Biochemist: Our target is a DUF3024 domain-containing protein from the Bacteroidota/Chlorobiota group, possibly just one domain of it.

Target sequence: MSLDLLLTLNTIEVLENYIDKIRPSEELRDQLDIGYKIENQSIIIFESRPYFHRPNERFESTIAKATFVKTQDHWKVFWQRSDSKWHVYEPHPFVRTINQFVALVEQDDYHCFWG

Starting nanobody: EVQLLESGGGEVQPGGSLRLSCAASGFTLSSFMMSWYRQAPGKQREWVSTIFSSGSTSYAESVKGRFTISRDNAKNTLYLQMSSLRAEDTAVYYCAADSIESDYYLPSGPDDGVYWGQGTLVTVKP

The predicted pose of the binder on its target:
């Protein structure tokens, strides 16, 4: 229980720093923003854009996912292909820390995350 | 009944080689993301290598260039060829089967959606 809390707090800190570094300037965020969310044991990085015909509504386009696997004490890394499904990131399917996940996404050596 | 049975462990001198096998039953090995893990005395279990259903392979940095994962789909068997062995490679080696169809899964409960073998001990003598 307390380890899960500490992992969550560390994860938030790492993701907040990364997202703050890469999100567009404030005047551009109406057209494109970048964020993250935590769903259960998973971290999802996404882009946010307005709908063309409903510009007061926004949709999320998912970029990368890391799912924490408690029994192995590591993160499984996924990316989303054009089929809109999560696929394991085969070049580096597991990372020990959330910092390593962010590094893979930032480096994007195979153009899977940002294109 | 899903079962994984590792074999091929033993004692070896530094610089030596061993080939580990993991016989699978109860499922088609090539439909799974198959991995080797190891656990050294007093340490956490760590990922070593994975072979995907496509045949693509990936390795932990500590074993790249020394270890080769492979499979024989006709025999439903996973292999790990280890060479240039070092003292730090001493560990119990486990094979693991993880469903590729689990792109929506979250780990929960005792088996995490991952099936484990019993392990085989590799000892690299000083």
């Amino acid at each position: 229980m307390s380890l899960d809390l500490l992992l969550t707090l560390n994860t938030i800190e790492v993701l907040e720093n990364y997202i703050d570094k890469i999100r567009p300037s404030e005047e551009l965020r109406d057209q494109l923003d970048i964020g993250y969310k935590i769903e259960n044991q998973s971290i999802i990085i996404f882009e946010s854009r307005p709908y063309f015909h409903r510009p007061n509504e926004r949709f999320e386009s998912t970029i990368a996912k890391a799912t924490f696997v408690k029994t192995q004490d590591h993160w499984k890394v996924f990316w989303q292909r054009s089929d809109s499904k999560w696929h394991v990131y085969e070049p580096h399917p597991f990372v020990r820390t959330i910092n390593q996940f962010v590094a893979l996404v930032e480096q994007d050596d195979y153009h899977c995350f940002w294109g | 009944e899903v079962q994984l049975l590792e074999s091929g462990g033993g004692e070896v001198q530094p610089g030596g080689s061993l080939r580990l096998s993991c016989a699978a039953s109860g499922f088609t090995l090539s439909s799974f993301m198959m991995s080797w893990y190891r656990q050294a005395p007093g340490k956490q279990r760590e990922w070593v290598s994975t072979i995907f259903s496509s045949g693509s392979t990936s390795y932990a940095e500590s074993v790249k260039g020394r270890f080769t994962i492979s499979r024989d789909n006709a025999k439903n068997t996973l292999y790990l060829q280890m060479s240039s062995l070092r003292a730090e490679d001493t560990a119990v080696y486990y094979c693991a089967a993880d469903s590729i169809e689990s792109d929506y899964y979250l780990p929960s409960g005792p088996d995490d959606g991952v099936y484990w073998g019993q392990g085989t001990l590799v000892t690299v003598k000083p």

Where is the site?

Structural biologist: Mainly on the target's strands around Lys76 and Val88, and its loop carrying Glu90, Pro93 and Phe94. Numbering is sequential along each chain, not an antibody scheme. All structures and effects on binding are a prediction model's estimates, not measurements.

Biochemist: The starting nanobody is our reference until something beats it. The first trial changes Met33 to Gln in CDR1 and Ser35 to Trp. Met33 rests on target Val88 and Phe94; Ser35 has no steady contact. True or false: this boosts affinity.

Structural biologist: False; predicted affinity goes down, and no reliable pose emerges. A polar amide may suit that hydrophobic patch poorly, or tryptophan may be too bulky; the edits aren't separated.

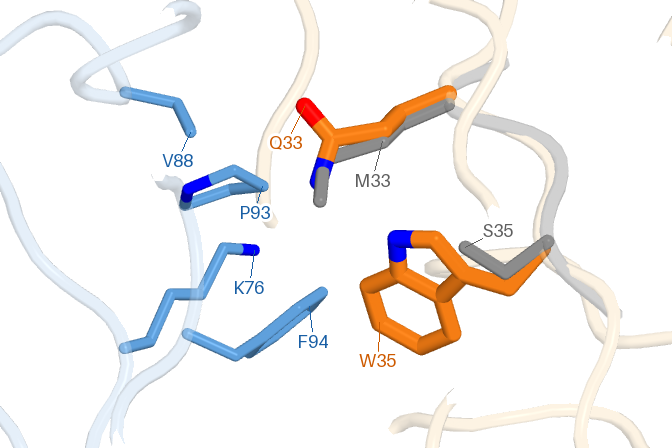
Met33 to Gln and Ser35 to Trp, overlaid on the earlier pose, with old side chains gray, new ones orange, and target Lys76, Val88, Pro93 and Phe94 blue. These views use one predicted model apiece and draw its polar contacts as dashes; the text follows the consensus of the predictions, so the two can differ.

Biochemist: In CDR3, Tyr104 grazes target Trp86. Is Tyr104 to Met an improvement or a regression?

Structural biologist: Neither; it is predicted to perform on par, so the reference stays. Methionine brushes target Lys85, and binder Leu106 leaves target Asn40. The aromatic ring seems to contribute little.

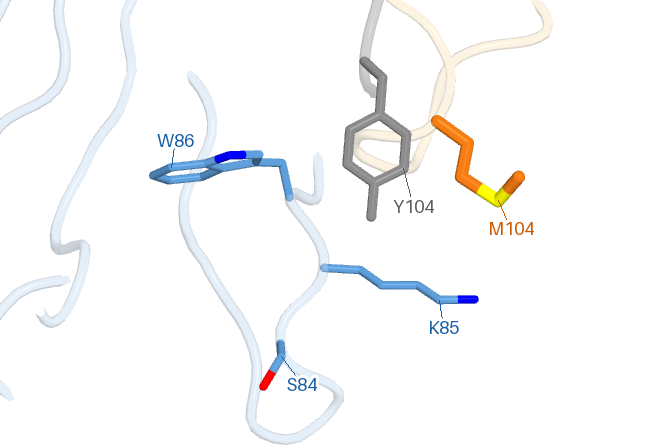
Tyr104 to Met, with target Ser84, Lys85 and Trp86.

Biochemist: Asp98 in CDR3 forms a salt bridge with target Lys76. Is the interaction likely to be reinforced by Asp98 to Phe?

Structural biologist: No, likely undermined. The binder's placement becomes uncertain, plausibly because phenylalanine cannot pair with the lysine's charge as a carboxylate does.

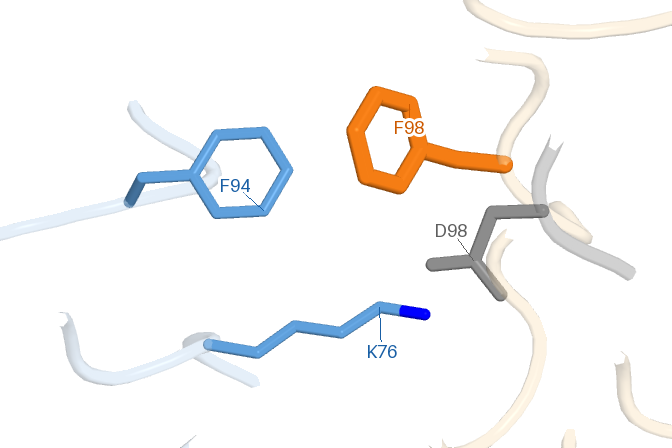
Asp98 to Phe, with target Lys76 and Phe94.

Biochemist: Ser58 in CDR2 hydrogen-bonds to the target's Pro91 backbone and lies against its Pro93. Would Ser58 to Tyr improve our hit?

Structural biologist: No, a predicted setback, without a dependable pose. A large ring may not fit so close to that loop.

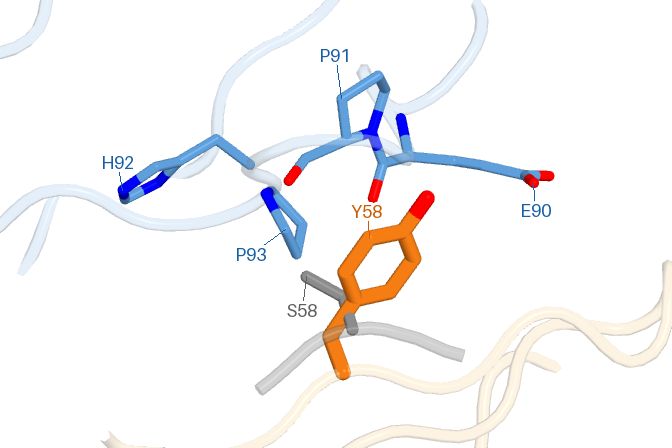
Ser58 to Tyr, with target Glu90, Pro91, His92 and Pro93.

Biochemist: Now Asp98 to Gln with Pro107 to Phe. These CDR3 residues respectively pair with target Lys76 and cover target Thr67 and Val69. True or false: affinity rises.

Structural biologist: False; computed affinity falls, and the new contacts are unclear. Losing the charge again may matter, though replacing a compact, rigid proline could also hurt.

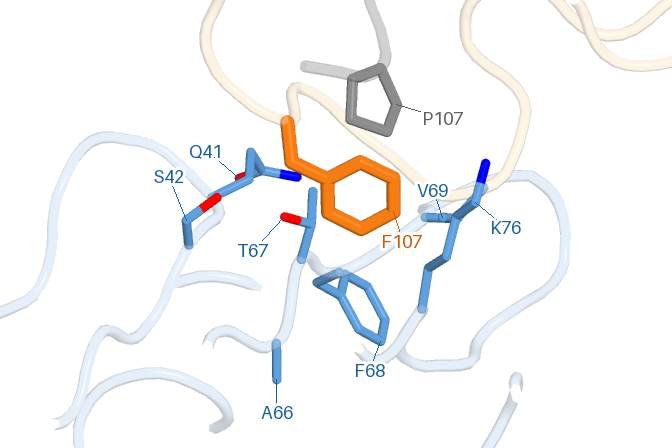
Pro107 to Phe, overlaid on the earlier pose, with target residues including Thr67, Val69 and Lys76.

Biochemist: What about Met33 to Ile with Ser56 to Lys? Met33 meets target Val88 and Phe94, while Ser56 in CDR2 hydrogen-bonds to target Glu90. Improvement or regression?

Structural biologist: A predicted regression, with no convincing pose. Branched isoleucine may fit less well than flexible methionine, or lysine may be too long despite its complementary charge.

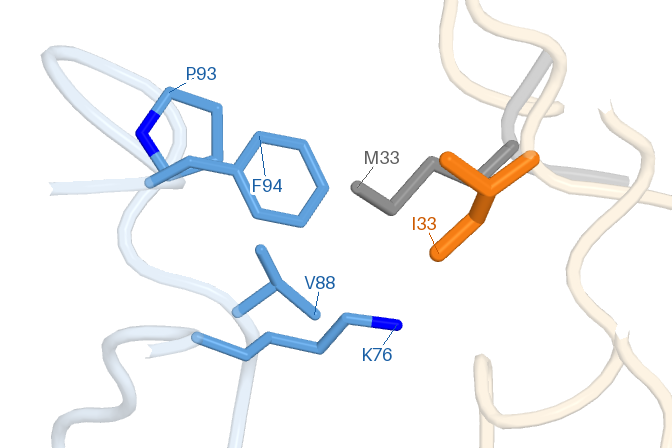
Met33 to Ile, with target Val88, Pro93 and Phe94.

Biochemist: Neither Ile100 nor Ser108 in CDR3 steadily touches the target. Are Ile100 to Asn and Ser108 to Asp together likely to reinforce binding?

Structural biologist: Yes, the prediction is stronger binding, and both enter the reference. Asn100 hydrogen-bonds through its backbone to target Lys76, and Asp108 grazes target Met1. Binder Leu106 and Pro107 lose contact with target Asn40 and Thr67, respectively. The loop may settle differently, but neither edit can take sole credit.

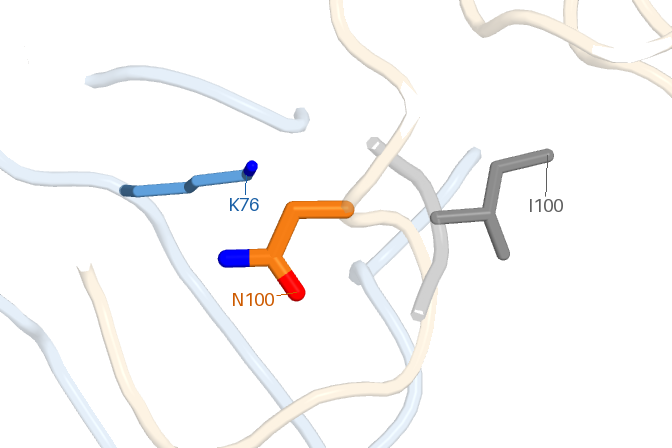
Ile100 to Asn, with target Lys76.

Biochemist: In this reference, Ser58 hydrogen-bonds to the backbone of target Glu90. Would Ser58 to Tyr improve our hit here?

Structural biologist: No, a large predicted setback. Again there is no trustworthy pose, consistent with limited room beside the target loop.

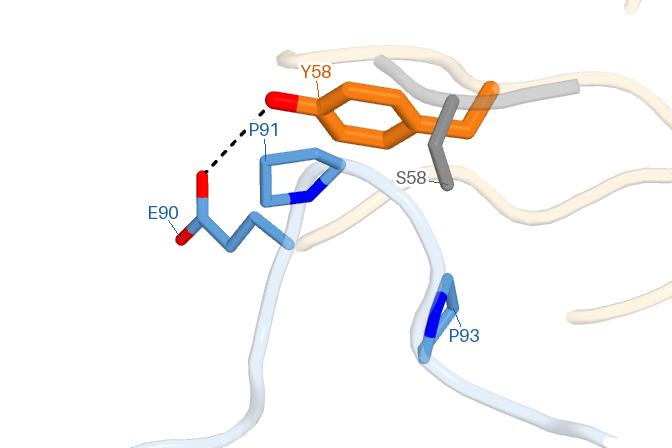
Ser58 to Tyr, with target Glu90, Pro91 and Pro93.

Biochemist: Phe52 in CDR2 sits against target Val88, Glu90 and Pro93. True or false: Phe52 to His boosts affinity.

Structural biologist: False; modelled affinity stays level, so Phe52 remains. Histidine loses Val88 but keeps the other two contacts and hydrogen-bonds to Glu90's backbone. Binder Ser54 also bonds to Glu90, and binder Met33 reaches Pro93. Gains and losses may cancel.

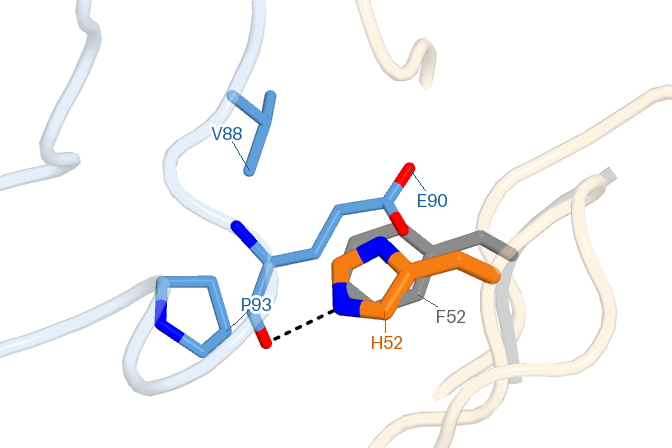
Phe52 to His, with target Val88, Glu90 and Pro93.

Biochemist: Our Asp108 only skims target Met1. Is Asp108 to Asn an improvement or a regression?

Structural biologist: Neither, by prediction, and Asp108 stays. Asparagine makes no lasting contact, while binder Pro110 gains one with target Thr67. The charge at 108 appears dispensable.

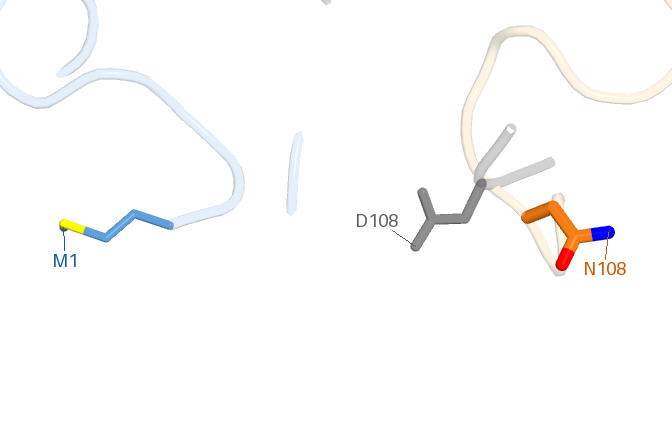
Asp108 to Asn, with target Met1.

Biochemist: Our Tyr104 now has no steady partner. Is Tyr104 to Asp likely to reinforce the interaction?

Structural biologist: Yes, it is expected to, and this becomes the reference. Aspartate has no steady partner either, so the contacts don't explain the gain.

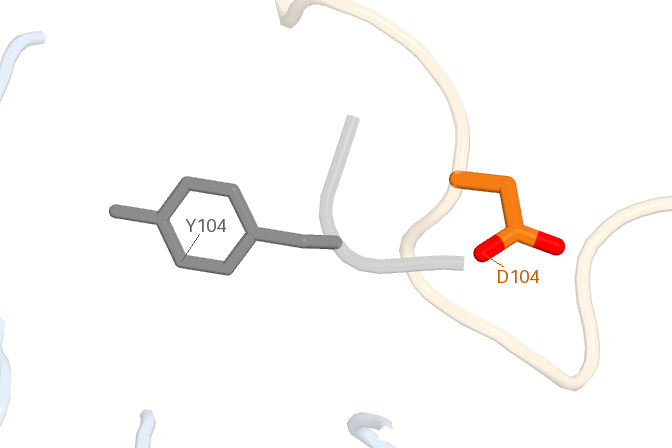
Tyr104 to Asp, with the old binder overlaid on the new pose and no target residue close enough to draw.

Biochemist: Gly109 in CDR3 also lacks a stable contact. Would Gly109 to Asn improve our hit?

Structural biologist: Yes, a predicted improvement, carried forward. Asn109 rests against target Met1, and binder Asp104 now forms a salt bridge with target Lys85, although binder Asp103 leaves target Phe78. Replacing flexible glycine may favor a loop shape that brings those charges together.

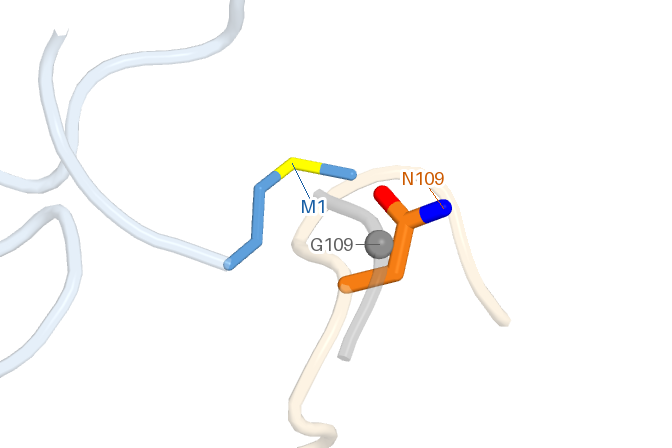
Gly109 to Asn, with target Met1.

Biochemist: Next, Met33 to Tyr with Ser58 to Val. Met33 still covers target Val88 and Phe94; Ser58 now just brushes target Glu90, Pro91 and Pro93. True or false: affinity goes up.

Structural biologist: False; predicted affinity drops sharply, leaving the pose unresolved. Either the larger ring or the branched valine could crowd this surface.

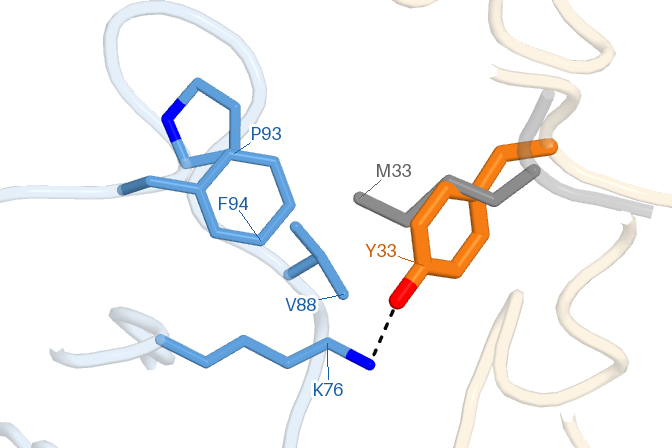
Met33 to Tyr, with target Val88, Pro93 and Phe94.

Biochemist: Consider Asp103 to Ile with Leu106 to Tyr, in CDR3. Asp103 lies against target Trp86, their backbones hydrogen-bonded, and Leu106 grazes target Lys65. Improvement or regression?

Structural biologist: Neither; computed binding is on par, and the reference stands. Ile103 keeps the backbone bond and leans on target Phe78, while Tyr106 skims target Glu39 and Lys65. A backbone bond needs no particular side chain, which may explain the tolerance.

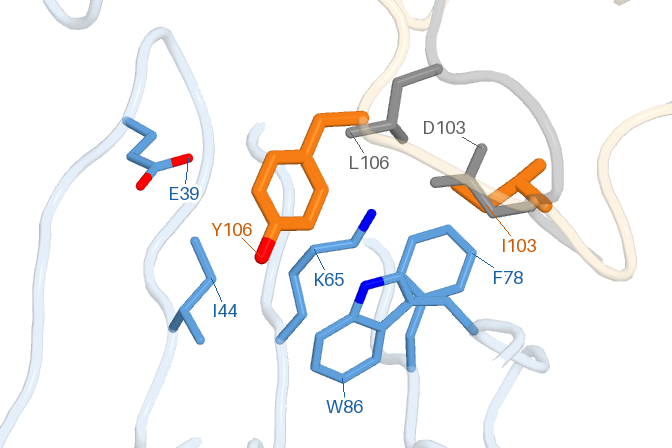
Asp103 to Ile and Leu106 to Tyr, with target Glu39, Lys65, Phe78 and Trp86.

Biochemist: Our Phe52 currently contacts target Glu90 and Pro93. Is Phe52 to Tyr likely to reinforce binding?

Structural biologist: No, it is predicted to undermine it. Tyrosine touches Glu90 and bonds to its backbone, but loses Pro93. Histidine made that bond, kept Pro93 and held level, suggesting that the proline contact matters.

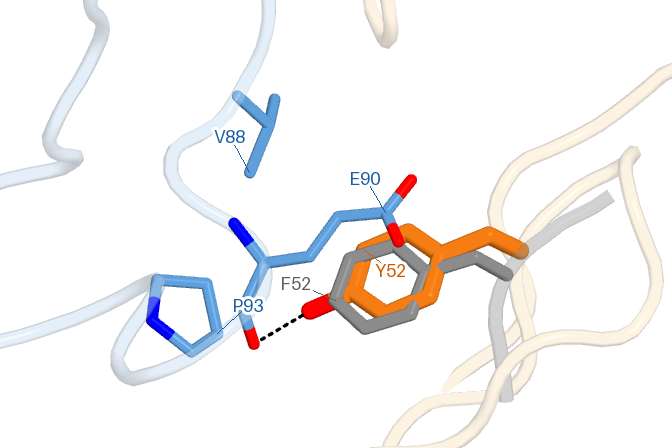
Phe52 to Tyr, with target Val88, Glu90 and Pro93.

Biochemist: Glu101 in CDR3 bonds backbone to backbone with target Val88, but sits near the like charge of target Glu90. Would Glu101 to Tyr improve our hit?

Structural biologist: No, a modelled setback. Tyrosine only grazes Val88, the backbone bond disappears, and binder Ser102 leaves target His87. Disturbing this stretch probably costs more than relieving the repulsion saves.

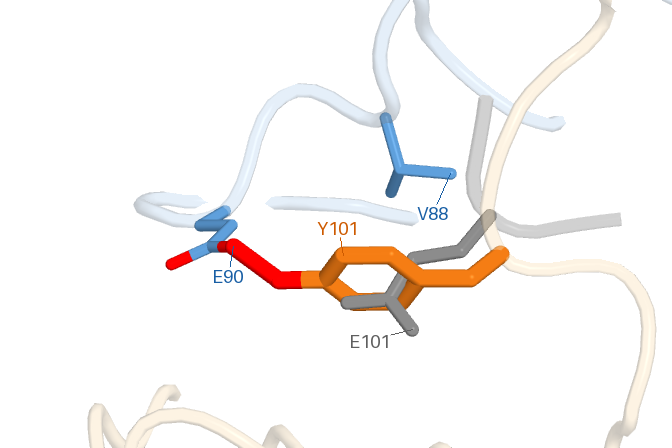
Glu101 to Tyr, with target Val88 and Glu90.

Biochemist: Which design comes out best overall?

Structural biologist: The one carrying Ile100 to Asn, Tyr104 to Asp, Ser108 to Asp and Gly109 to Asn. Its predicted binding is far better than the start's, with moderate confidence in the interface.

Final sequence: EVQLLESGGGEVQPGGSLRLSCAASGFTLSSFMMSWYRQAPGKQREWVSTIFSSGSTSYAESVKGRFTISRDNAKNTLYLQMSSLRAEDTAVYYCAADSNESDDYLPDNPDDGVYWGQGTLVTVKP

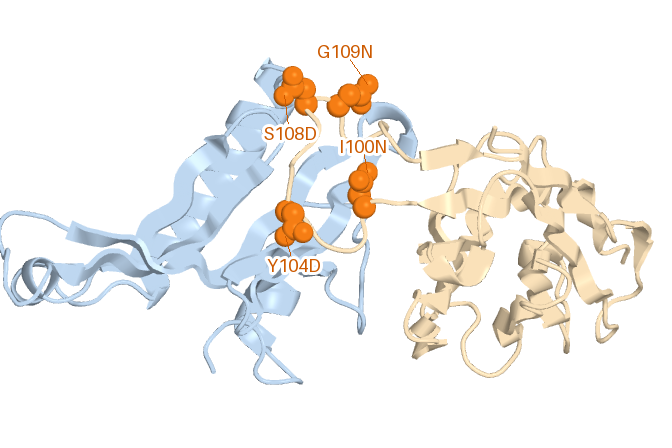
The final complex, with the target pale blue, the binder pale orange and side chains that differ from the start as orange spheres.

Biochemist: So what does this target want from a binder?

Structural biologist: The predictions favor hydrophobic cover for target Val88, Pro93 and Phe94, supplied by binder Met33, framework Trp47 and a ring at 52 that keeps the proline contact, either Phe or His. They favor retaining small serines at binder 56 and 58, and Asp98 opposite target Lys76. The evidence for 33 and 56 comes only from paired edits, and that for 47 only from contacts.

The predicted gains come from polar residues in CDR3: Asn100 together with Asp or Asn at 108, Asp104 near target Lys85, and Asn109 against target Met1. Binder 103 and 106 appear tolerant, but the backbone bonds from 101 and 103 to target Val88 and Trp86 look worth preserving. The predictions argue against removing the charge at binder 98, adding bulk at 58, or placing tyrosine at 52 or 101.